The target was a bacterial tRNA-specific adenosine deaminase.

Target sequence: MTSSEDERLMRRALALAARAARQGDVPVGAVVVCDGMIVGRGYNRREQRQDATEHAEMMALRQASRRLGSWRLDRCDLYVTLEPCVMCAGAIIQSRIRSLVFGAKDPKAGACGSITSIEALSHNHVVSVQGGILAGASRALLLDFFRQRRAADRAEGCKARRRQKAVDKISQKAGPDQAAQE

Starting minibinder sequence: MKVFKFEDYEVYVSEEFVIVVKDEEVRFYLQLENGKVRVSEADAPPSEVEEVFEKVKEKYFKQ

This is the structural model for those sequences.
């Protein structure tokens, strides 16, 4: 129950994750901290930007570098609600981040202890890695997001099936339409 | 998930959780089961949690 600086900063990252969910993106949030100050903030905007690289970590790292005027973030710590993937783990290493603190593990794509440990491959820069900070809230957001996505996909499937039934009943001459794409 | 504002809170609610954000920080988090609180991770007084959850019930769940 003891509130810690890591938990406080993860609570900031979690608020950003909730923002991503509100905007229709996978709910991941991140902050970069230097000398006790947040110098970068990010949330997942892959759908918003239609760009596979627009992860929360990438946004936070870019903001931090811009604010500090340096690609070197070796006095900075990164807090992210979900274990980084291979791309973001590489970016964390390349930016010289001092420590990585993450919330929930990602068994399917996490590259900081799950499917691999990318940070262990670097011999020019060592990143301190810790997970599990407020993981319950992070998992809850993720599960709810994907549950809602599944419900939306089922509803679209039902609409497509209804259109196909109507087309089949009326005519057999029609070429493909949206109802037939299922 | 529904999102609504209440005073200076931004509240994110689903059937399985309530997440309450204030000042760009998660103030508290409630894990729900069948509309009832199963786990509470709050860094806030119990009376604050109860007050906000009553508002959530009014706006999201029917009594």
């Amino acid at each position: 129950m003891t509130s810690s600086e890591d938990e406080r900063l993860m609570r900031r990252a979690l608020a950003l994750a909730a923002r991503a969910a509100r905007q229709g993106d996978v709910p991941v949030g991140a902050v970069v901290v230097c000398d006790g100050m947040i110098v970068g903030r990010g949330y997942n905007r892959r759908e918003q930007r239609q760009d596979a690289t627009e992860h929360a970590e990438m946004m936070a790292l870019r903001q931090a570098s811009r604010r500090l005027g340096s690609w070197r973030l070796d006095r900075c710590d990164l807090y992210v609600t979900l274990e980084p993937c291979v791309m973001c783990a590489g970016a964390i290493i390349q930016s010289r981040i001092r420590s990585l603190v993450f919330g929930a593990k990602d068994p399917k794509a996490g590259a900081c202890g799950s499917i691999t440990s990318i940070e262990a491959l670097s011999h020019n820069h060592v990143v301190s890695v810790q997970g599990g900070i407020l993981a319950g809230a992070s998992r809850a957001l993720l599960l709810d997001f994907f549950r809602q996505r599944r419900a939306a996909d089922r509803a679209e499937g039902c609409k497509a099936r209804r259109r196909q039934k109507a087309v089949d009943k009326i005519s057999q001459k029609a070429g493909p339409d949206q109802a037939a794409q299922e | 998930m529904k999102v609504f504002k209440f005073e200076d809170y931004e509240v994110y609610v689903s059937e399985e959780f309530v997440i309450v954000v204030k000042d760009e920080e998660v103030r508290f988090y409630l894990q729900l089961e069948n509309g009832k609180v199963r786990v509470s991770e709050a860094d806030a007084p119990p009376s604050e949690v109860e007050e906000v959850f009553e508002k959530v019930k009014e706006k999201y769940f029917k009594q």

All structures and effects on binding described here were computed, and none has been checked by experiment.

The first mutant changed the binder's glutamate 16 to lysine and phenylalanine 17 to glycine, and was predicted to be very harmful. In the starting design, Glu16 sat in a loop and formed a salt bridge with the target's Arg147, while Phe17, on the third strand, lay against Ala140, Leu141 and Asp144 of a target helix. The mutant could not be placed reliably on the target. Lysine would face the arginine with a like charge, and glycine would remove the ring covering the helix. Either could explain the loss, so the starting design remained the parent without either substitution being singled out.

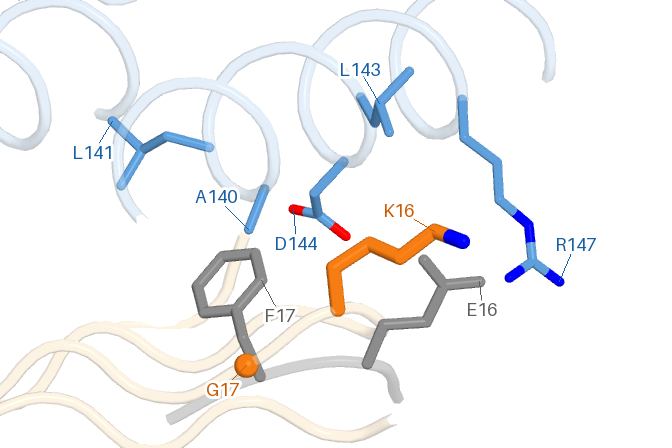
Glutamate 16 to lysine and phenylalanine 17 to glycine near the target's Ala140, Leu141, Leu143, Asp144 and Arg147, with old side chains in gray, new ones in orange and target residues in blue. Throughout, dashed lines are the polar contacts of just the one model drawn; only those that persist from model to model count as bonds in the text.

Changing glutamate 24 to tryptophan made the modelled interface deteriorate sharply. From its loop, the binder's Glu24 had made a backbone hydrogen bond to the target's Arg12 and salt bridges with the target's Arg12 and Arg41. No dependable binding arrangement emerged with tryptophan. A bulky neutral ring cannot balance the charge of these arginines, which probably contributed, and the parent kept its glutamate.

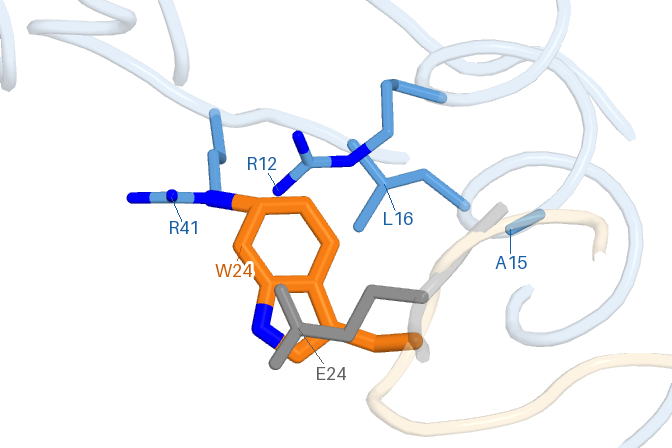
Glutamate 24 to tryptophan, with the target's Arg12, Ala15, Leu16 and Arg41.

The substitution of aspartate 43 to asparagine was predicted to be helpful. Asp43, in another binder loop, had only grazed the target's Arg11, whereas Asn43 settled against it. The binder's Glu25 also gained a salt bridge with that arginine. Removing a negative charge beside an arginine might seem a poor trade, but the aspartate had not been forming a salt bridge, and the neutral amide may have left Arg11 freer to pair with Glu25. This mutant became the parent.

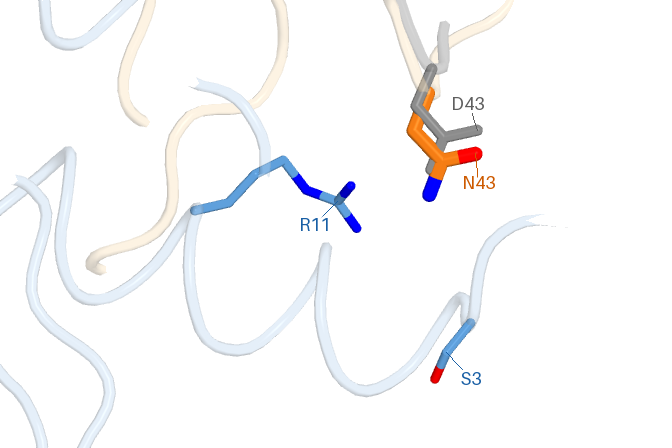
Aspartate 43 to asparagine, with the target's Ser3 and Arg11.

For phenylalanine 17 to tyrosine, the predicted effect was strongly negative. The parent's ring rested on the target's Ala140, Leu141 and Asp144, yet adding just a hydroxyl left the binder's position uncertain. The patch may have had no room for the extra oxygen, or no partner to compensate it for leaving water. Although the cause could not be seen directly, this mutant showed that position 17 was sensitive in its own right. Phe17 stayed.

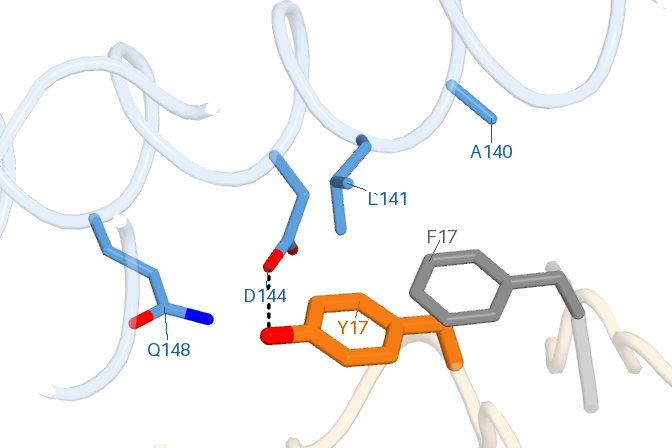
Phenylalanine 17 to tyrosine, with the target's Ala140, Leu141, Asp144 and Gln148.

A mutant with valine 21 changed to glutamine was expected to be a much weaker binder. Val21, on the binder's third strand, had been in contact with the target's Ala15, and the glutamine version gave no trustworthy model of the complex. An alanine on a helix presents a small nonpolar surface that suits a compact hydrophobic partner. Glutamine is longer and polar, and is also less inclined than valine to form a strand, so both fit and local structure may have suffered. The parent was unchanged.

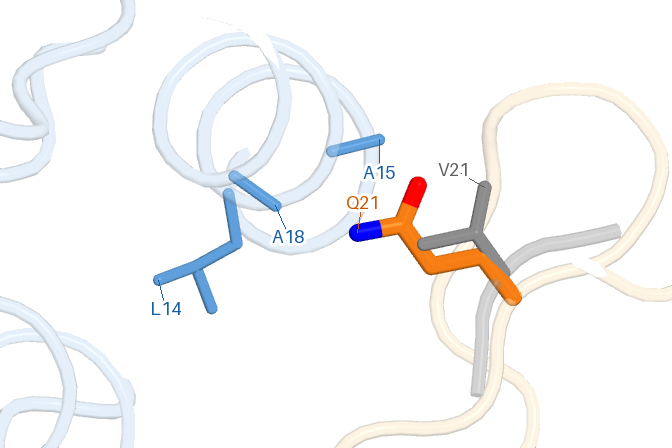
Valine 21 to glutamine, with the mutant laid onto the earlier design's pose beside the target's Leu14, Ala15 and Ala18.

Glutamate 24 to aspartate was predicted to diminish binding. The binder's Asp24 preserved the backbone hydrogen bond to the target's Arg12 but lost the salt bridge with it. Aspartate carries the same charge on a side chain one carbon shorter, so reach appeared to matter as well as charge. The penalty was milder than with tryptophan, but Glu24 was retained.

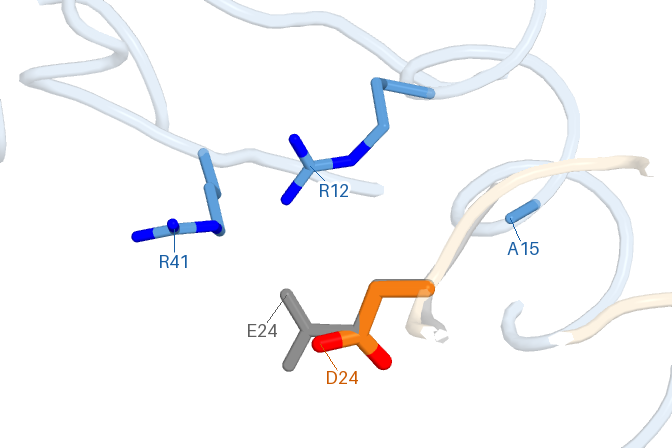
Glutamate 24 to aspartate, with the target's Arg12, Ala15 and Arg41.

With serine 14 changed to asparagine, the modelled interface improved greatly. Ser14, on the binder's second strand, had hydrogen-bonded to the target's Asp144 in the starting design, but in the current parent it only brushed Asp144 and Arg147. Asn14 restored a hydrogen bond to Asp144, plausibly because its amide could donate from farther out than the serine hydroxyl.

There were losses too: the binder's Met1 left the target's Ala21, Phe17 lost contact with Leu141, and Glu25 gave up its salt bridge with Arg11. The new hydrogen bond was the likeliest source of the gain, though the contacts alone did not explain its size. Asn14 joined Asn43 in the new parent.

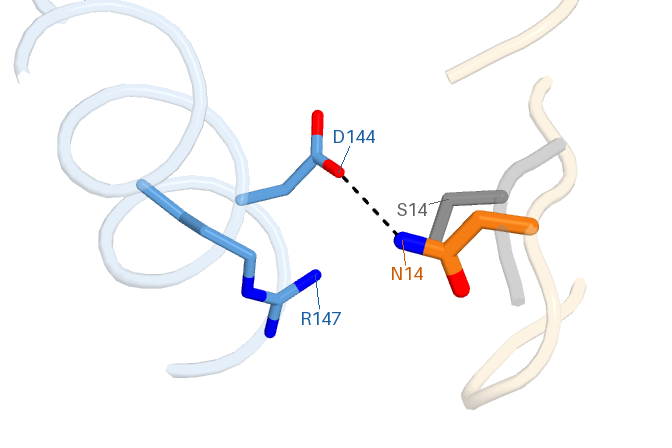
Serine 14 to asparagine, with the target's Asp144 and Arg147.

Combining glutamate 16 to valine with glutamate 24 to aspartate had a negative predicted effect. Val16 made no lasting contact with the target, so the salt bridge from that position to Arg147 disappeared, although the binder's neighbouring Glu15 took up the pairing. Asp24 again kept the backbone hydrogen bond to the target's Arg12 while losing the salt bridge. Since Asp24 had already been unfavorable alone in an earlier parent, it might have accounted for the decline, and the cost of Val16 remained unclear. Neither was carried forward.

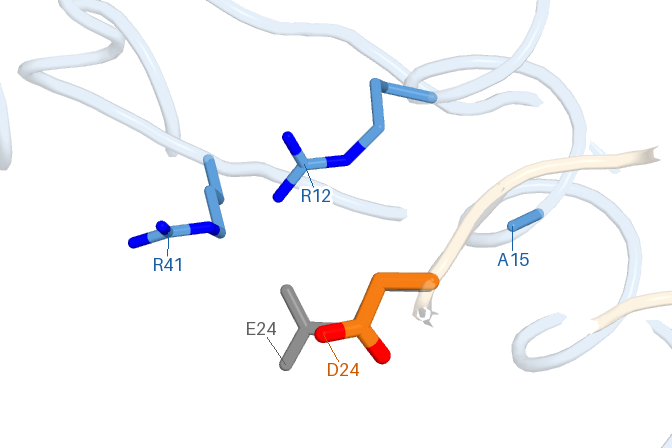
Glutamate 24 to aspartate, one of this mutant's two substitutions, with the target's Arg12, Ala15 and Arg41.

Glutamate 10 to tryptophan, together with asparagine 14 to tyrosine, was predicted to be severely harmful. Both positions lay on the binder's second strand, where Glu10 had formed a salt bridge with the target's Arg22 and Asn14 a hydrogen bond with Asp144. With large aromatic rings in their place, the model found no convincing way to seat the binder. Lost polar pairings or crowding at either site could have been responsible, and the parent stood.

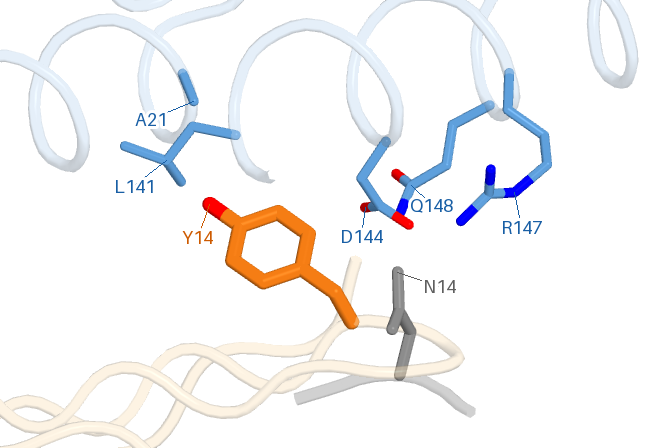
Asparagine 14 to tyrosine, one of this mutant's two substitutions, with the target's Ala21, Leu141, Asp144, Arg147 and Gln148.

The pair of isoleucine 19 to leucine and glutamate 41 to isoleucine was predicted to boost binding. On the third strand, Leu19 contacted the target's Leu141, as Ile19 had. On the fifth, the binder's Glu41 had scarcely reached the target's Arg11 and Leu134, while Ile41 nestled against both. A hydrophobic side chain can suit such a site because the stem of an arginine is itself nonpolar.

Elsewhere, the binder's Phe17 regained Leu141 and Glu25 recovered its salt bridge with Arg11. The binder's Val26 came to rest on Arg11, losing a hydrogen bond to it but keeping the one between their backbones. Position 41 showed the clearer local change, but the credit could not be divided between the substitutions. Both entered the parent.

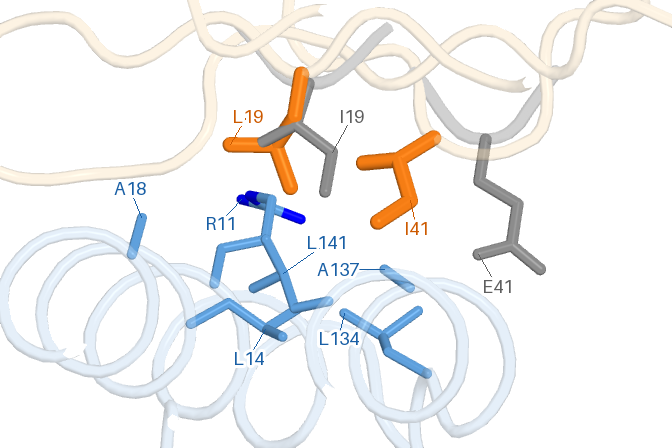
Glutamate 41 to isoleucine and isoleucine 19 to leucine, with the target's Arg11, Leu14, Ala18, Leu134, Ala137 and Leu141.

When glutamate 24 was changed to arginine and isoleucine 41 to alanine, the modelled interface deteriorated badly. In this parent, Glu24 formed salt bridges with the target's Arg12 and Arg41, and the binder's Ile41 covered Arg11 and Leu134. The mutant had no well-defined placement. Arg24 would bring positive charge to an already positive patch, and Ala41 would give up most of the isoleucine's packing surface. The result agreed with the earlier preference for Glu24, though either substitution could have contributed, and both were dropped.

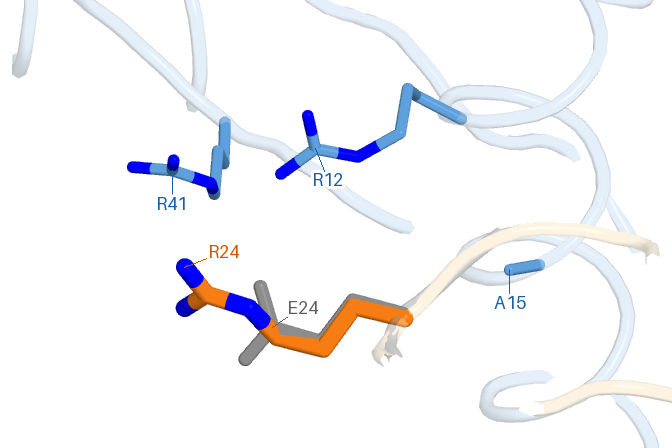
Glutamate 24 to arginine, one of this mutant's two substitutions, with the target's Arg12, Ala15 and Arg41.

Glutamate 25 to lysine gave a mutant expected to be a far weaker binder. Glu25, on the binder's fourth strand, lay along the target's Arg11 and Arg12 and formed a salt bridge with Arg11. Lys25 still lay along both, but the salt bridge was gone. The binder's Tyr29 also slipped off the target's Gly136, while Val26 regained a hydrogen bond to Arg11. Because the local packing survived, exchanging attraction for repulsion was the most plausible cause. The parent kept Glu25.

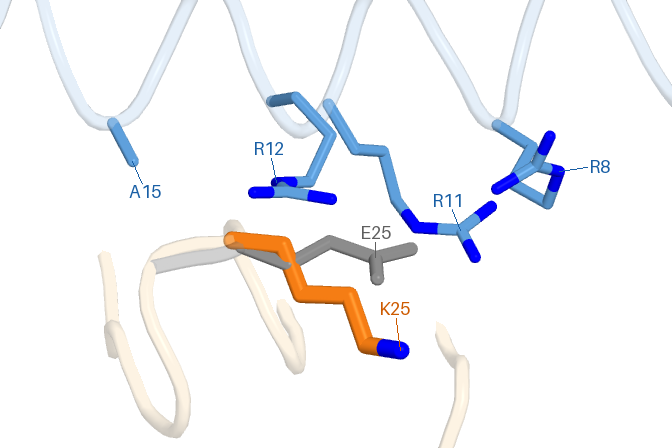
Glutamate 25 to lysine, with the target's Arg8, Arg11, Arg12 and Ala15.

The predicted effect of glutamate 25 to valine with asparagine 43 to phenylalanine was strongly negative. Both original binder residues had touched the target's Arg11, and Glu25 had also contacted Arg12. Without them, the modelling did not settle on a credible complex. Valine would remove the charge and phenylalanine would add bulk beside the same arginine, but their effects could not be separated. Neither was kept.

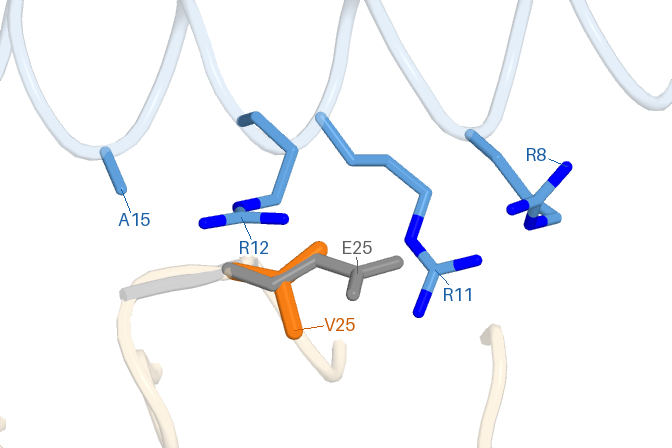
Glutamate 25 to valine, one of this mutant's two substitutions, with the target's Arg8, Arg11, Arg12 and Ala15.

Changing glutamate 25 to tyrosine was predicted to diminish binding substantially. The ring maintained contact with the target's Arg11 and Arg12 but could not form the salt bridge, and the binder's Tyr29 again lost Gly136. Tyrosine is neutral, so repulsion could not explain this result. The missing negative charge was a likely cause shared with the lysine mutant, and the parent stayed as it was.

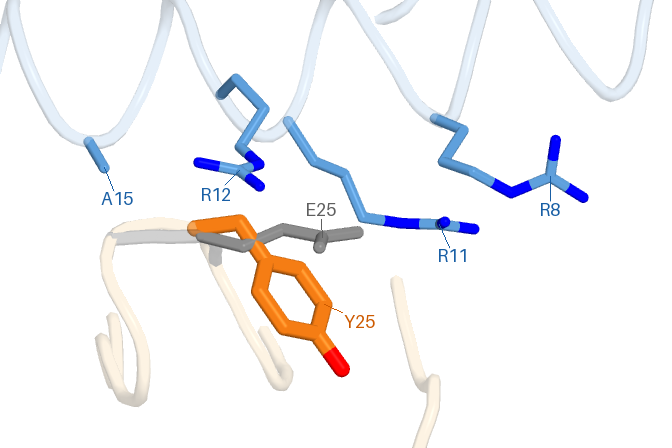
Glutamate 25 to tyrosine, with the target's Arg8, Arg11, Arg12 and Ala15.

Glutamate 25 to tryptophan was predicted to be very harmful. Trp25 spread over the target's Arg8 and Ile38 as well as Arg11 and Arg12, and the binder's Val26 gained a hydrogen bond to Arg11 and contact with Ala15. The salt bridge was lost, however, and the broader contact apparently could not replace an acid among these arginines. The acid's value may have extended beyond that particular bridge, since the Asn14 mutant had fared well with Glu25 present but unpaired. Tryptophan was not adopted.

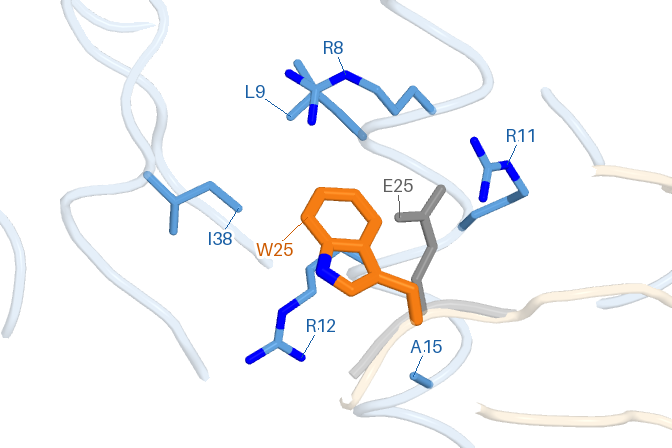
Glutamate 25 to tryptophan, with the target's Arg8, Leu9, Arg11, Arg12, Ala15 and Ile38.

The best design therefore carried serine 14 to asparagine, isoleucine 19 to leucine, glutamate 41 to isoleucine and aspartate 43 to asparagine. It was expected to be a much stronger binder than the starting design, and its interface was modelled with confidence.

Final sequence: MKVFKFEDYEVYVNEEFVLVVKDEEVRFYLQLENGKVRVSIANAPPSEVEEVFEKVKEKYFKQ

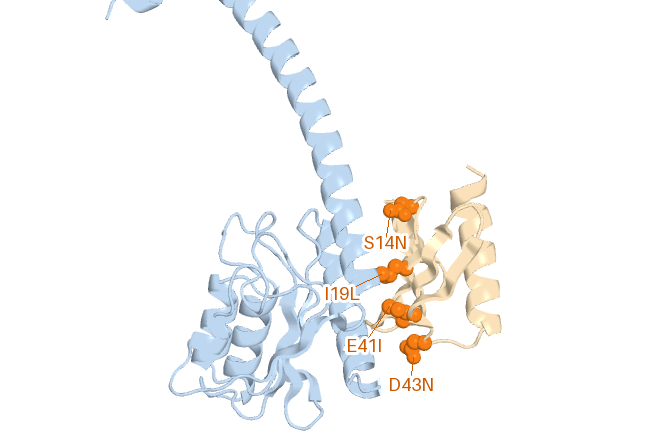
The whole final complex, with the target in pale blue, the binder in pale orange and the side chains that differ from the start as orange spheres.

Overall, the predictions favored a binder that met the target's arginines with acids and covered its nonpolar helical surfaces with closely fitting side chains. Glutamate was preferred at binder position 24, facing the target's Arg12 and Arg41, and at position 25, beside Arg11 and Arg12. The binder's Glu10 and Glu16 also paired with Arg22 and Arg147, although neither was tested alone. Where an acid had merely skirted Arg11, neutral residues were favored: asparagine at 43 and, as part of a double substitution, isoleucine at 41.

Toward the target's Asp144, the models preferred asparagine at binder position 14 as a hydrogen-bond donor. For nonpolar packing they favored Phe17 over the target's Ala140 and Leu141, with Leu19 alongside, and Val21 against Ala15. The binder's Tyr12, Val26 and Tyr29 also contacted the target but were never varied. The changes to avoid, according to the predictions, were shortening Glu24, replacing Glu24 or Glu25 with aromatic or positive side chains, and adding polar groups at positions 17 and 21.